# Fitting a minibinder around a tryptophan on an IPExxxVDY family protein

A tryptophan, set in a helix beside a tyrosine and an arginine, marked this site on an IPExxxVDY family protein from a Bacteroidota bacterium. The binder was a helical miniprotein of 89 residues. All structures and binding outcomes here were computed, and none was measured.

Target sequence: MPPNTPSGKKNKRHNSLTMAARKIHIGLPPERQKTLIGIACNENDYRVGWEVNRLLSLQLARTDNLTIHKTRQVVNEFSQYFYNDEANERAYYLIQNKGTKGHLLPDCKNIDFLFIVSGTLSKENEKQILDCLRTSSLLQGIFSLDAGKINHLPLPY

Starting binder: SKPEFYSAPGVVKLLNEYFFANPEKGSKRDVMIEAFKAAYELGKKEGVDEEKLEELKKKFEEVVKKEEDGVEEIVDLIFEILDELNKLQ

Folding the sequences together gives this model.
């Protein structure tokens, strides 16, 4: 869930407004909305990335691994793909749920990959994504998950 | 079984340079031809079974001979080499 910027913005905007002073609600900018889709697929990450790119017309590319420190000496690493769609103000992540030292989301061990959309996504657009991914003969299961499960992940976009 | 995690620098470079990059030169077919050659050489260097590599090279040569698009077929062959590399870790 994005940080809650109070929805108390006045609906006065440009064009008709002489002194449109934007209310300042809090000291920190809100993070973007996140949408979490779980993918069950018994294939290697590069096959899943290629399939997701094909189905959704994305350009996910392999980045540095996502790293999570379990302790100062134990580092869990996960394969990560990323694509920033600047035109639509959305960023996309594909992250393997099983890392070198265990699962990223231990309560979702039946999920092999996390597909994360950062940016505004309507419920209709989310449904379209789910439906499109579900046409795949490669991807065995597609699940809408609570985005609160990824609040702790260090996703820069 | 669960997907295997593979991040050897050669595979990461291959994936980024050829599979997921948007090449500004040449066709997707030409890019995937170069990607197969790079994957084949990486497989040789890393010790993928020679008989398997030669089988895949033969299939690759048949796809290239057709003078059709063939991008998805070439990609599938590259994935077979990546699967073999993944087994070696």
């Amino acid at each position: 869930m994005p940080p809650n910027t109070p929805s108390g913005k006045k609906n006065k905007r440009h064009n008709s407004l002489t002194m449109a002073a934007r209310k300042i609600h809090i000291g920190l900018p809100p993070e973007r909305q996140k949408t979490l889709i779980g993918i069950a697929c018994n294939e290697n990450d590069y096959r899943v990335g290629w399939e997701v790119n094909r189905l959704l017309s994305l350009q996910l590319a392999r980045t540095d691994n996502l790293t999570i420190h379990k302790t100062r000496q134990v580092v869990n690493e996960f394969s990560q793909y990323f694509y920033n769609d600047e035109a639509n103000e959305r960023a996309y992540y594909l992250i393997q749920n099983k890392g070198t030292k265990g699962h990223l989301l231990p309560d979702c061990k039946n999920i092999d990959f996390l597909f994360i959309v950062s940016g505004t996504l309507s419920k209709e657009n989310e449904k379209q994504i789910l439906d499109c991914l579900r046409t795949s003969s490669l991807l065995q299961g597609i699940f809408s998950l609570d985005a609160g499960k990824i609040n702790h992940l260090p996703l820069p976009y | 079984s669960k997907p295997e995690f593979y991040s050897a620098p050669g595979v990461v470079k291959l994936l980024n340079e050829y599979f997921f990059a948007n090449p500004e030169k040449g066709s997707k077919r030409d890019v995937m031809i170069e990607a197969f050659k790079a994957a084949y050489e990486l497989g040789k260097k890393e010790g993928v079974d020679e008989e398997k590599l030669e089988e895949l090279k033969k299939k690759f040569e048949e796809v290239v001979k057709k003078e059709e698009d063939g991008v998805e077929e070439i990609v599938d062959l590259i994935f077979e080499i990546l699967d073999e590399l993944n087994k070696l870790q």

Every mutation was made in the binder, and each variant was compared with the parent sequence, meaning the best design up to that point.

## The aromatic contacts and the N-terminal loop

The first variant had glutamate in place of Tyr6, valine in place of Phe19 and glutamine in place of Phe79. Tyr6 had grazed the target's Arg62, Phe19 had rested on its Trp50, and Phe79 had covered its Tyr46, Arg47 and Trp50. Where these mutations were made, predicted affinity fell sharply. No reliable binding mode emerged, perhaps because a small and a polar side chain could not shield the tryptophan as the rings had.

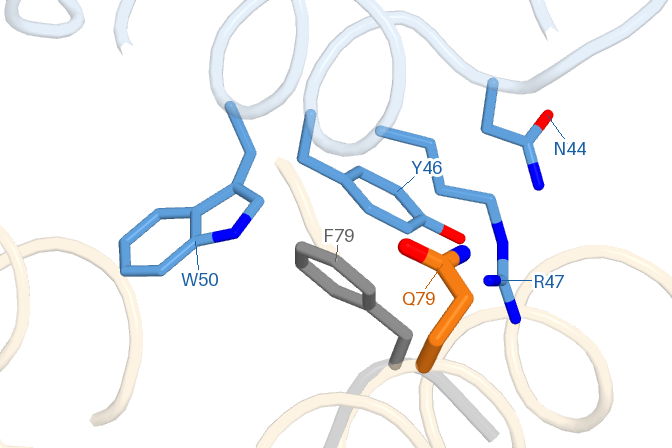
Glutamine in place of Phe79, overlaid on the parent's pose near target Tyr46, Arg47 and Trp50, with the old side chain gray, the new one orange and target residues blue. Each close-up shows one of several predicted models, with close polar atoms joined by dashes; the text counts only contacts that most of the models share.

Next came tyrosine in place of Phe20 and aspartate in place of Phe79. Phe20 had nestled among the target's Gly49, Trp50, Leu60, Ala61 and Tyr81, while Phe79 lay across Trp50 and its neighbors. With this pair, the modelled hold on the target loosened greatly. The binder could not be placed with confidence. Burying a hydroxyl or a charge is costly, and either may have been responsible.

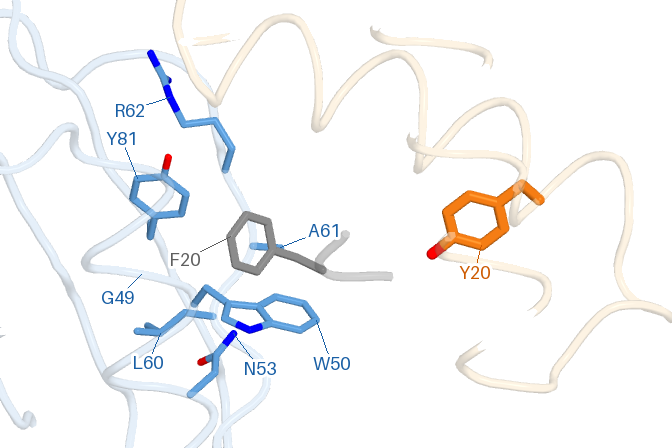
Tyrosine in place of Phe20, overlaid on the parent's pose near target Gly49, Trp50, Leu60, Ala61 and Tyr81.

Another variant carried arginine in place of Phe5 and leucine in place of Asn22. Phe5 had lain against the target's Asn65, Phe78, Ser79, Gln96 and Thr100, and Asn22 had brushed its Gln59. In their presence, predicted binding appeared essentially unaffected. Arg5 only skimmed target Gln96 and Lys98, and Leu22 still brushed Gln59, suggesting that the loop's broad contact had contributed little. The parent sequence was retained.

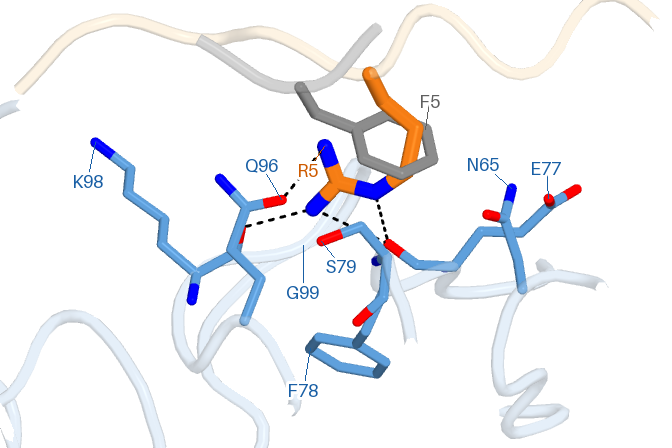
Arginine in place of Phe5, near target Asn65, Phe78, Gln96 and Lys98.

## The first helix and its flanks

Isoleucine in place of Asn16 was paired with tyrosine in place of Phe20. Asn16 had hydrogen-bonded to the backbone of target Arg62, and Phe20 had filled the pocket beside target Gly49. Where both were changed, computed affinity dropped steeply. The binder shifted, bringing Ile16 against target Trp50 and Ala61 and leaving Tyr20 out by Gln59. The pocket may have lacked room for a hydroxyl.

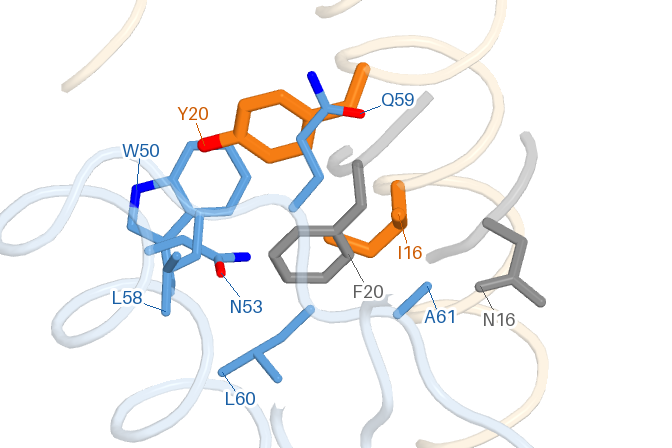
Tyrosine in place of Phe20 and isoleucine in place of Asn16, with the parent overlaid on the new pose, near target Trp50, Gln59 and Ala61.

The following variant had arginine in place of Lys2, leucine in place of Phe5 and leucine in place of Phe19. Lys2 had made no lasting contact, Phe5 had lain by target Phe78, and Phe19 had met target Trp50. With these mutations, the predicted hold tightened. Arg2 stayed free, Leu5 grazed target Arg62 and Asn65, and Leu19 remained on Trp50. The binder's Phe20 now reached Tyr46, and its Met32 reached Trp50. A trimmer residue 19 may have let these neighbors close in, though no mutation was tested alone. This became the parent sequence.

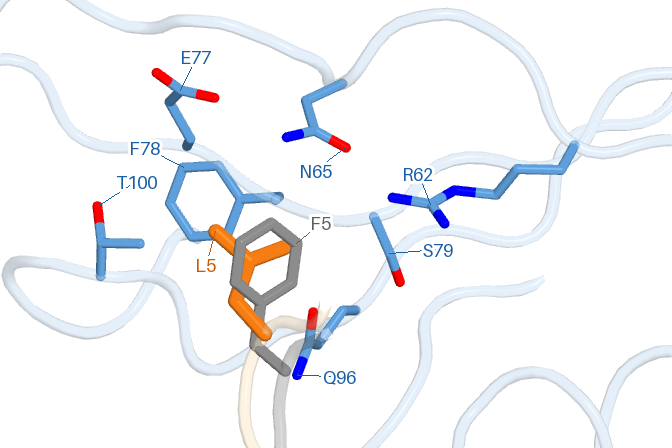
Leucine in place of Phe5, near target Arg62, Asn65 and Phe78.

Glutamine in place of Arg2 then accompanied tryptophan in place of Phe20. Arg2 had no steady partner, whereas Phe20 had touched the target's Tyr46, Gly49, Trp50, Ala61 and Tyr81. In the presence of this pair, modelled binding appeared much diminished. Gln2 also stayed free, but Trp20 lay against target Trp50, Asn53 and Gln59, and the binder's Glu72 lost a hydrogen bond to Trp50. The indole was probably too large for the pocket.

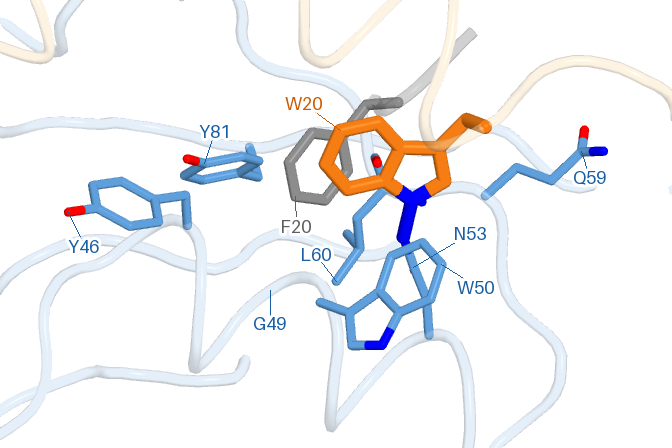
Tryptophan in place of Phe20, near target Gly49, Trp50, Asn53 and Gln59.

One variant combined leucine in place of Phe20, valine in place of Glu72 and isoleucine in place of Glu80. Phe20 had occupied the pocket, Glu72 had bonded to target Trp50, and Glu80 had skimmed target Arg47. Where these were replaced, expected affinity plunged. No dependable complex was found. Leucine may have underfilled the pocket, and valine could not accept the tryptophan's hydrogen bond.

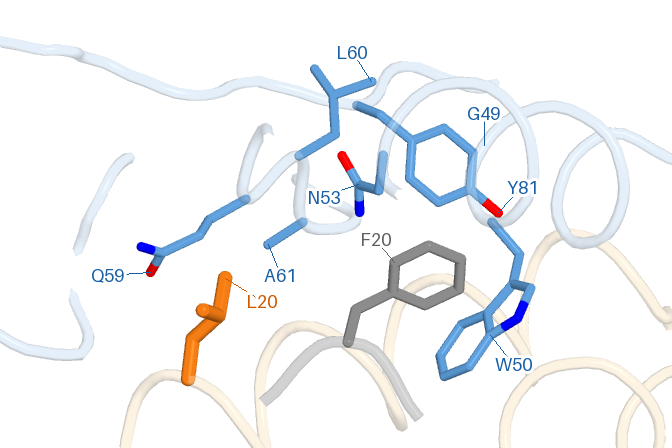
Leucine in place of Phe20, overlaid on the parent's pose near target Gly49, Trp50, Ala61 and Tyr81.

Glutamine in place of Glu4 came with valine in place of both Asn16 and Leu19. Glu4 had brushed the target's Asn44 and Gln96, Asn16 had bonded to its Arg62, and Leu19 had touched its Trp50. With these mutations, the computed hold loosened markedly. In a shifted pose, Val16 leaned on Arg62 without a hydrogen bond, and Gln4 and Val19 had no stable partners. The binder's Met32 and Glu72 also left Trp50. Valine at 19 seemed too short to reach the ring.

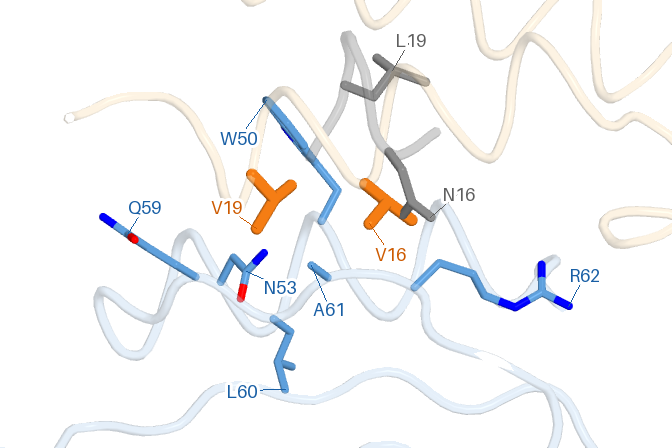
Valine in place of Asn16 and Leu19, near target Trp50, Ala61 and Arg62.

Next were glutamate in place of Arg2, isoleucine in place of Asn16 and histidine in place of Phe20. Arg2 had been free, Asn16 had bonded to target Arg62, and Phe20 had sat in the pocket. In their presence, predicted binding appeared greatly reduced. The binder docked differently, with Glu2 still free, Ile16 on target Ala61, and His20 against Gln59 and bonded to the Leu58 backbone. The polar ring apparently suited the rim better than the nonpolar interior.

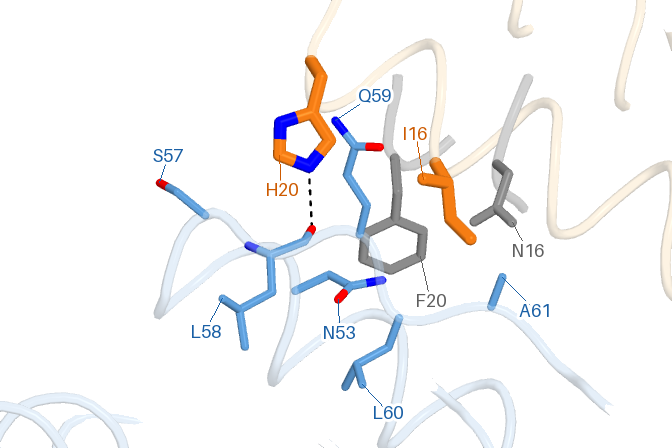
Histidine in place of Phe20 and isoleucine in place of Asn16, with the parent overlaid on the new pose, near target Leu58, Gln59 and Ala61.

## Around the target's Trp50

A further variant had phenylalanine in place of Leu5, tyrosine in place of Leu19 and lysine in place of Glu80. Leu5 had grazed the target's Arg62 and Asn65, Leu19 had met its Trp50, and Glu80 had skimmed its Arg47. Where these were introduced, modelled affinity declined sharply. Phe5 found no lasting contact, and Lys80 stayed near Arg47, a like charge. Tyr19 spanned target Trp50, Asn53 and Arg54, bonding to the Arg54 backbone. However, the binder's Met32 and Glu72 left Trp50, and its Phe20 left Tyr46. The bulkier ring may have propped the interface open.

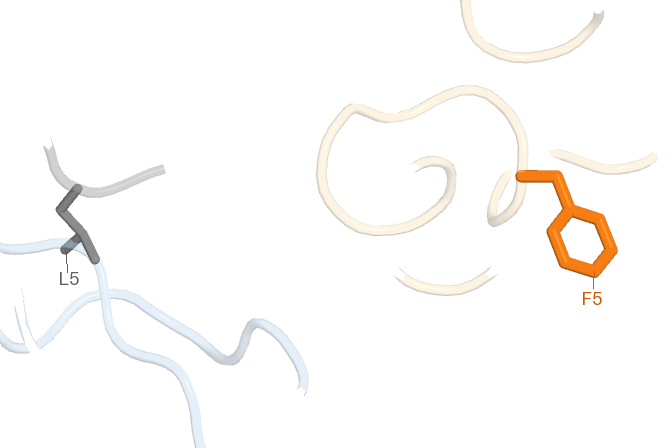
Phenylalanine in place of Leu5, with the parent overlaid on the new pose and no target residue near enough to draw.

Isoleucine in place of Phe20 was combined with leucine in place of Glu72 and glycine in place of Phe79. All the original residues had touched target Trp50, Glu72 through a hydrogen bond. With these mutations, the predicted hold weakened drastically. No credible pose remained, probably because so much of the tryptophan's cover had gone. Glycine may also have destabilized its helix.

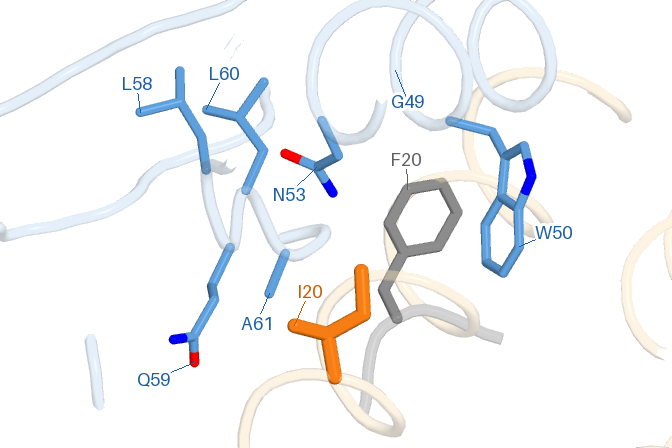
Isoleucine in place of Phe20, overlaid on the parent's pose near target Gly49, Trp50 and Ala61.

Then came glutamate in place of Asn16 and isoleucine in place of Leu19. Asn16 had bonded to the backbone of target Arg62, and Leu19 had rested on target Trp50. In the presence of this pair, computed binding appeared enhanced. Ile19 stayed on Trp50, while Glu16 merely brushed Arg62, so the backbone bond seemed dispensable. An acid near arginine may have helped, but the contacts did not explain the gain. This became the parent sequence.

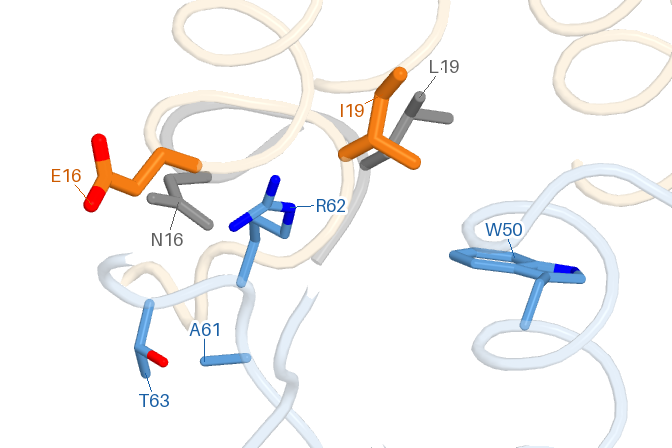
Glutamate in place of Asn16 and isoleucine in place of Leu19, near target Trp50, Ala61 and Arg62.

## The fourth helix and the polar rim

This variant carried tyrosine in place of Phe20, alanine in place of Asn22 and aspartate in place of Glu80. Phe20 had filled the pocket, Asn22 had leaned on target Gln59, and Glu80 had grazed target Arg47. Where these were exchanged, expected affinity fell heavily. The pose shifted, Ala22 lost contact, and Tyr20 again lay out by Gln59. Asp80 formed a salt bridge with Arg47, and the binder's Glu16 bonded to the target's Arg62 backbone, but these links apparently could not make up for the vacated pocket.

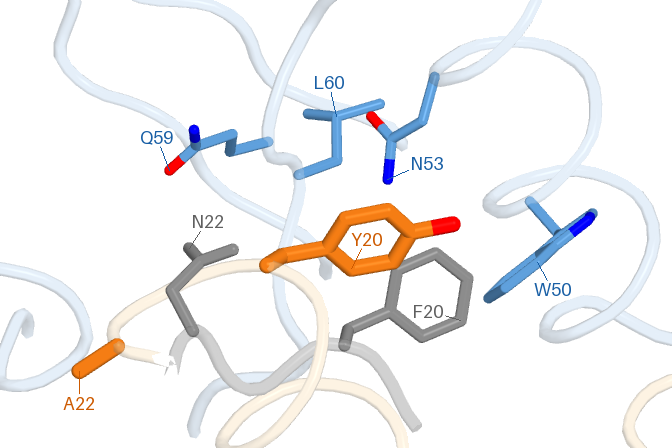
Tyrosine in place of Phe20 and alanine in place of Asn22, with the parent overlaid on the new pose, near target Trp50, Asn53 and Gln59.

Aspartate in place of Glu72 was joined by methionine in place of Val75 and glutamine in place of Asp83. Glu72 and Val75 had touched target Trp50, while Asp83 had hydrogen-bonded to target Asn44 and Tyr46 and formed a salt bridge with Arg47. With these mutations, the modelled hold slackened severely. The binder had no convincing placement. A shorter acid, crowding at Trp50 or the lost charge could each have contributed.

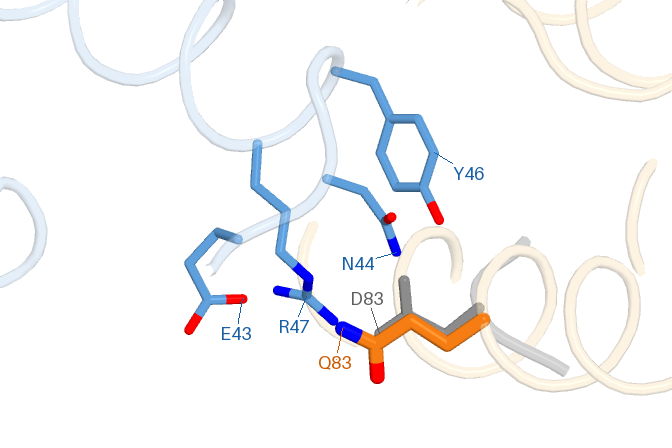
Glutamine in place of Asp83, overlaid on the parent's pose near target Asn44, Tyr46 and Arg47.

Alanine in place of Val75 was paired with lysine in place of Glu80. Val75 had pressed against target Trp50, and Glu80 had skimmed target Arg47. In their presence, predicted binding appeared strongly diminished. The new residues kept those contacts, but the pose shifted and the binder's Leu15 left target Tyr46. Thinner packing or repulsion from Arg47 may have been the cause.

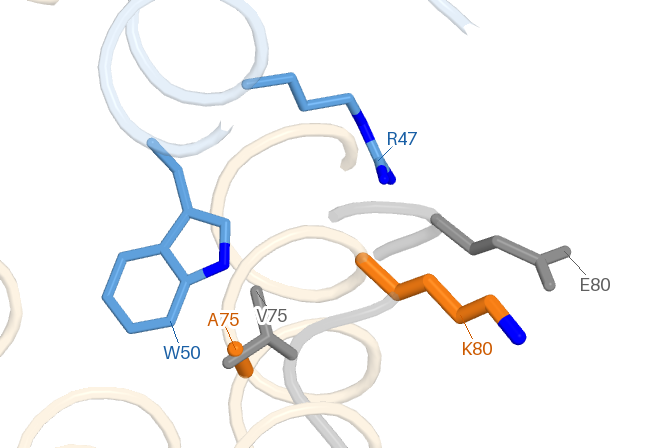
Alanine in place of Val75 and lysine in place of Glu80, near target Arg47 and Trp50.

## What the target wants

The best design carried Arg2, Leu5, Glu16 and Ile19. It was predicted to bind far better than the starting binder, with a confidently modelled interface.

Final binder: SRPELYSAPGVVKLLEEYIFANPEKGSKRDVMIEAFKAAYELGKKEGVDEEKLEELKKKFEEVVKKEEDGVEEIVDLIFEILDELNKLQ

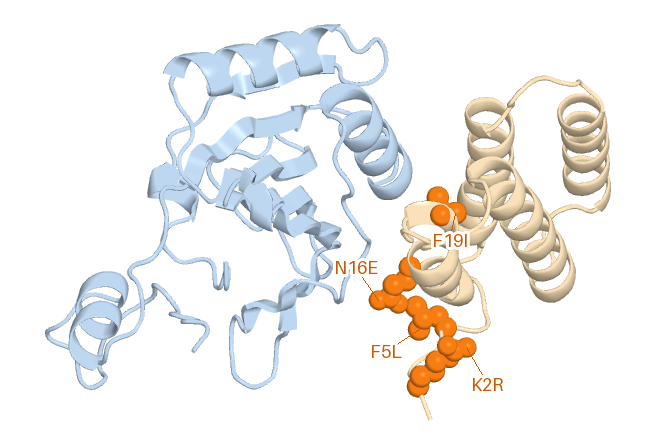
The final complex, with the target pale blue, the binder pale orange and side chains that differ from the start as orange spheres.

The predictions favored enclosing the target's Trp50 with the binder's Ile19, Phe20, Met32, Val75 and Phe79, with Glu72 supplying a hydrogen bond. Every variant lacking Phe20 or Phe79 fared far worse, although other mutations were always present. Position 19 appeared to suit isoleucine or leucine, and position 16 a polar side chain.

At the rim, the favored design set Asp76 and Asp83 against the target's Arg47, with Asp83 also bonding to its Asn44 and Tyr46. The binder's Leu15, Leu82 and Asn86 helped surround that tyrosine, while the N-terminal loop seemed to matter little.

The predictions argued against valine or tyrosine at 19, isoleucine or valine at 16, lysine at 80, and any new polar bond gained at the expense of packing around the target's tryptophan.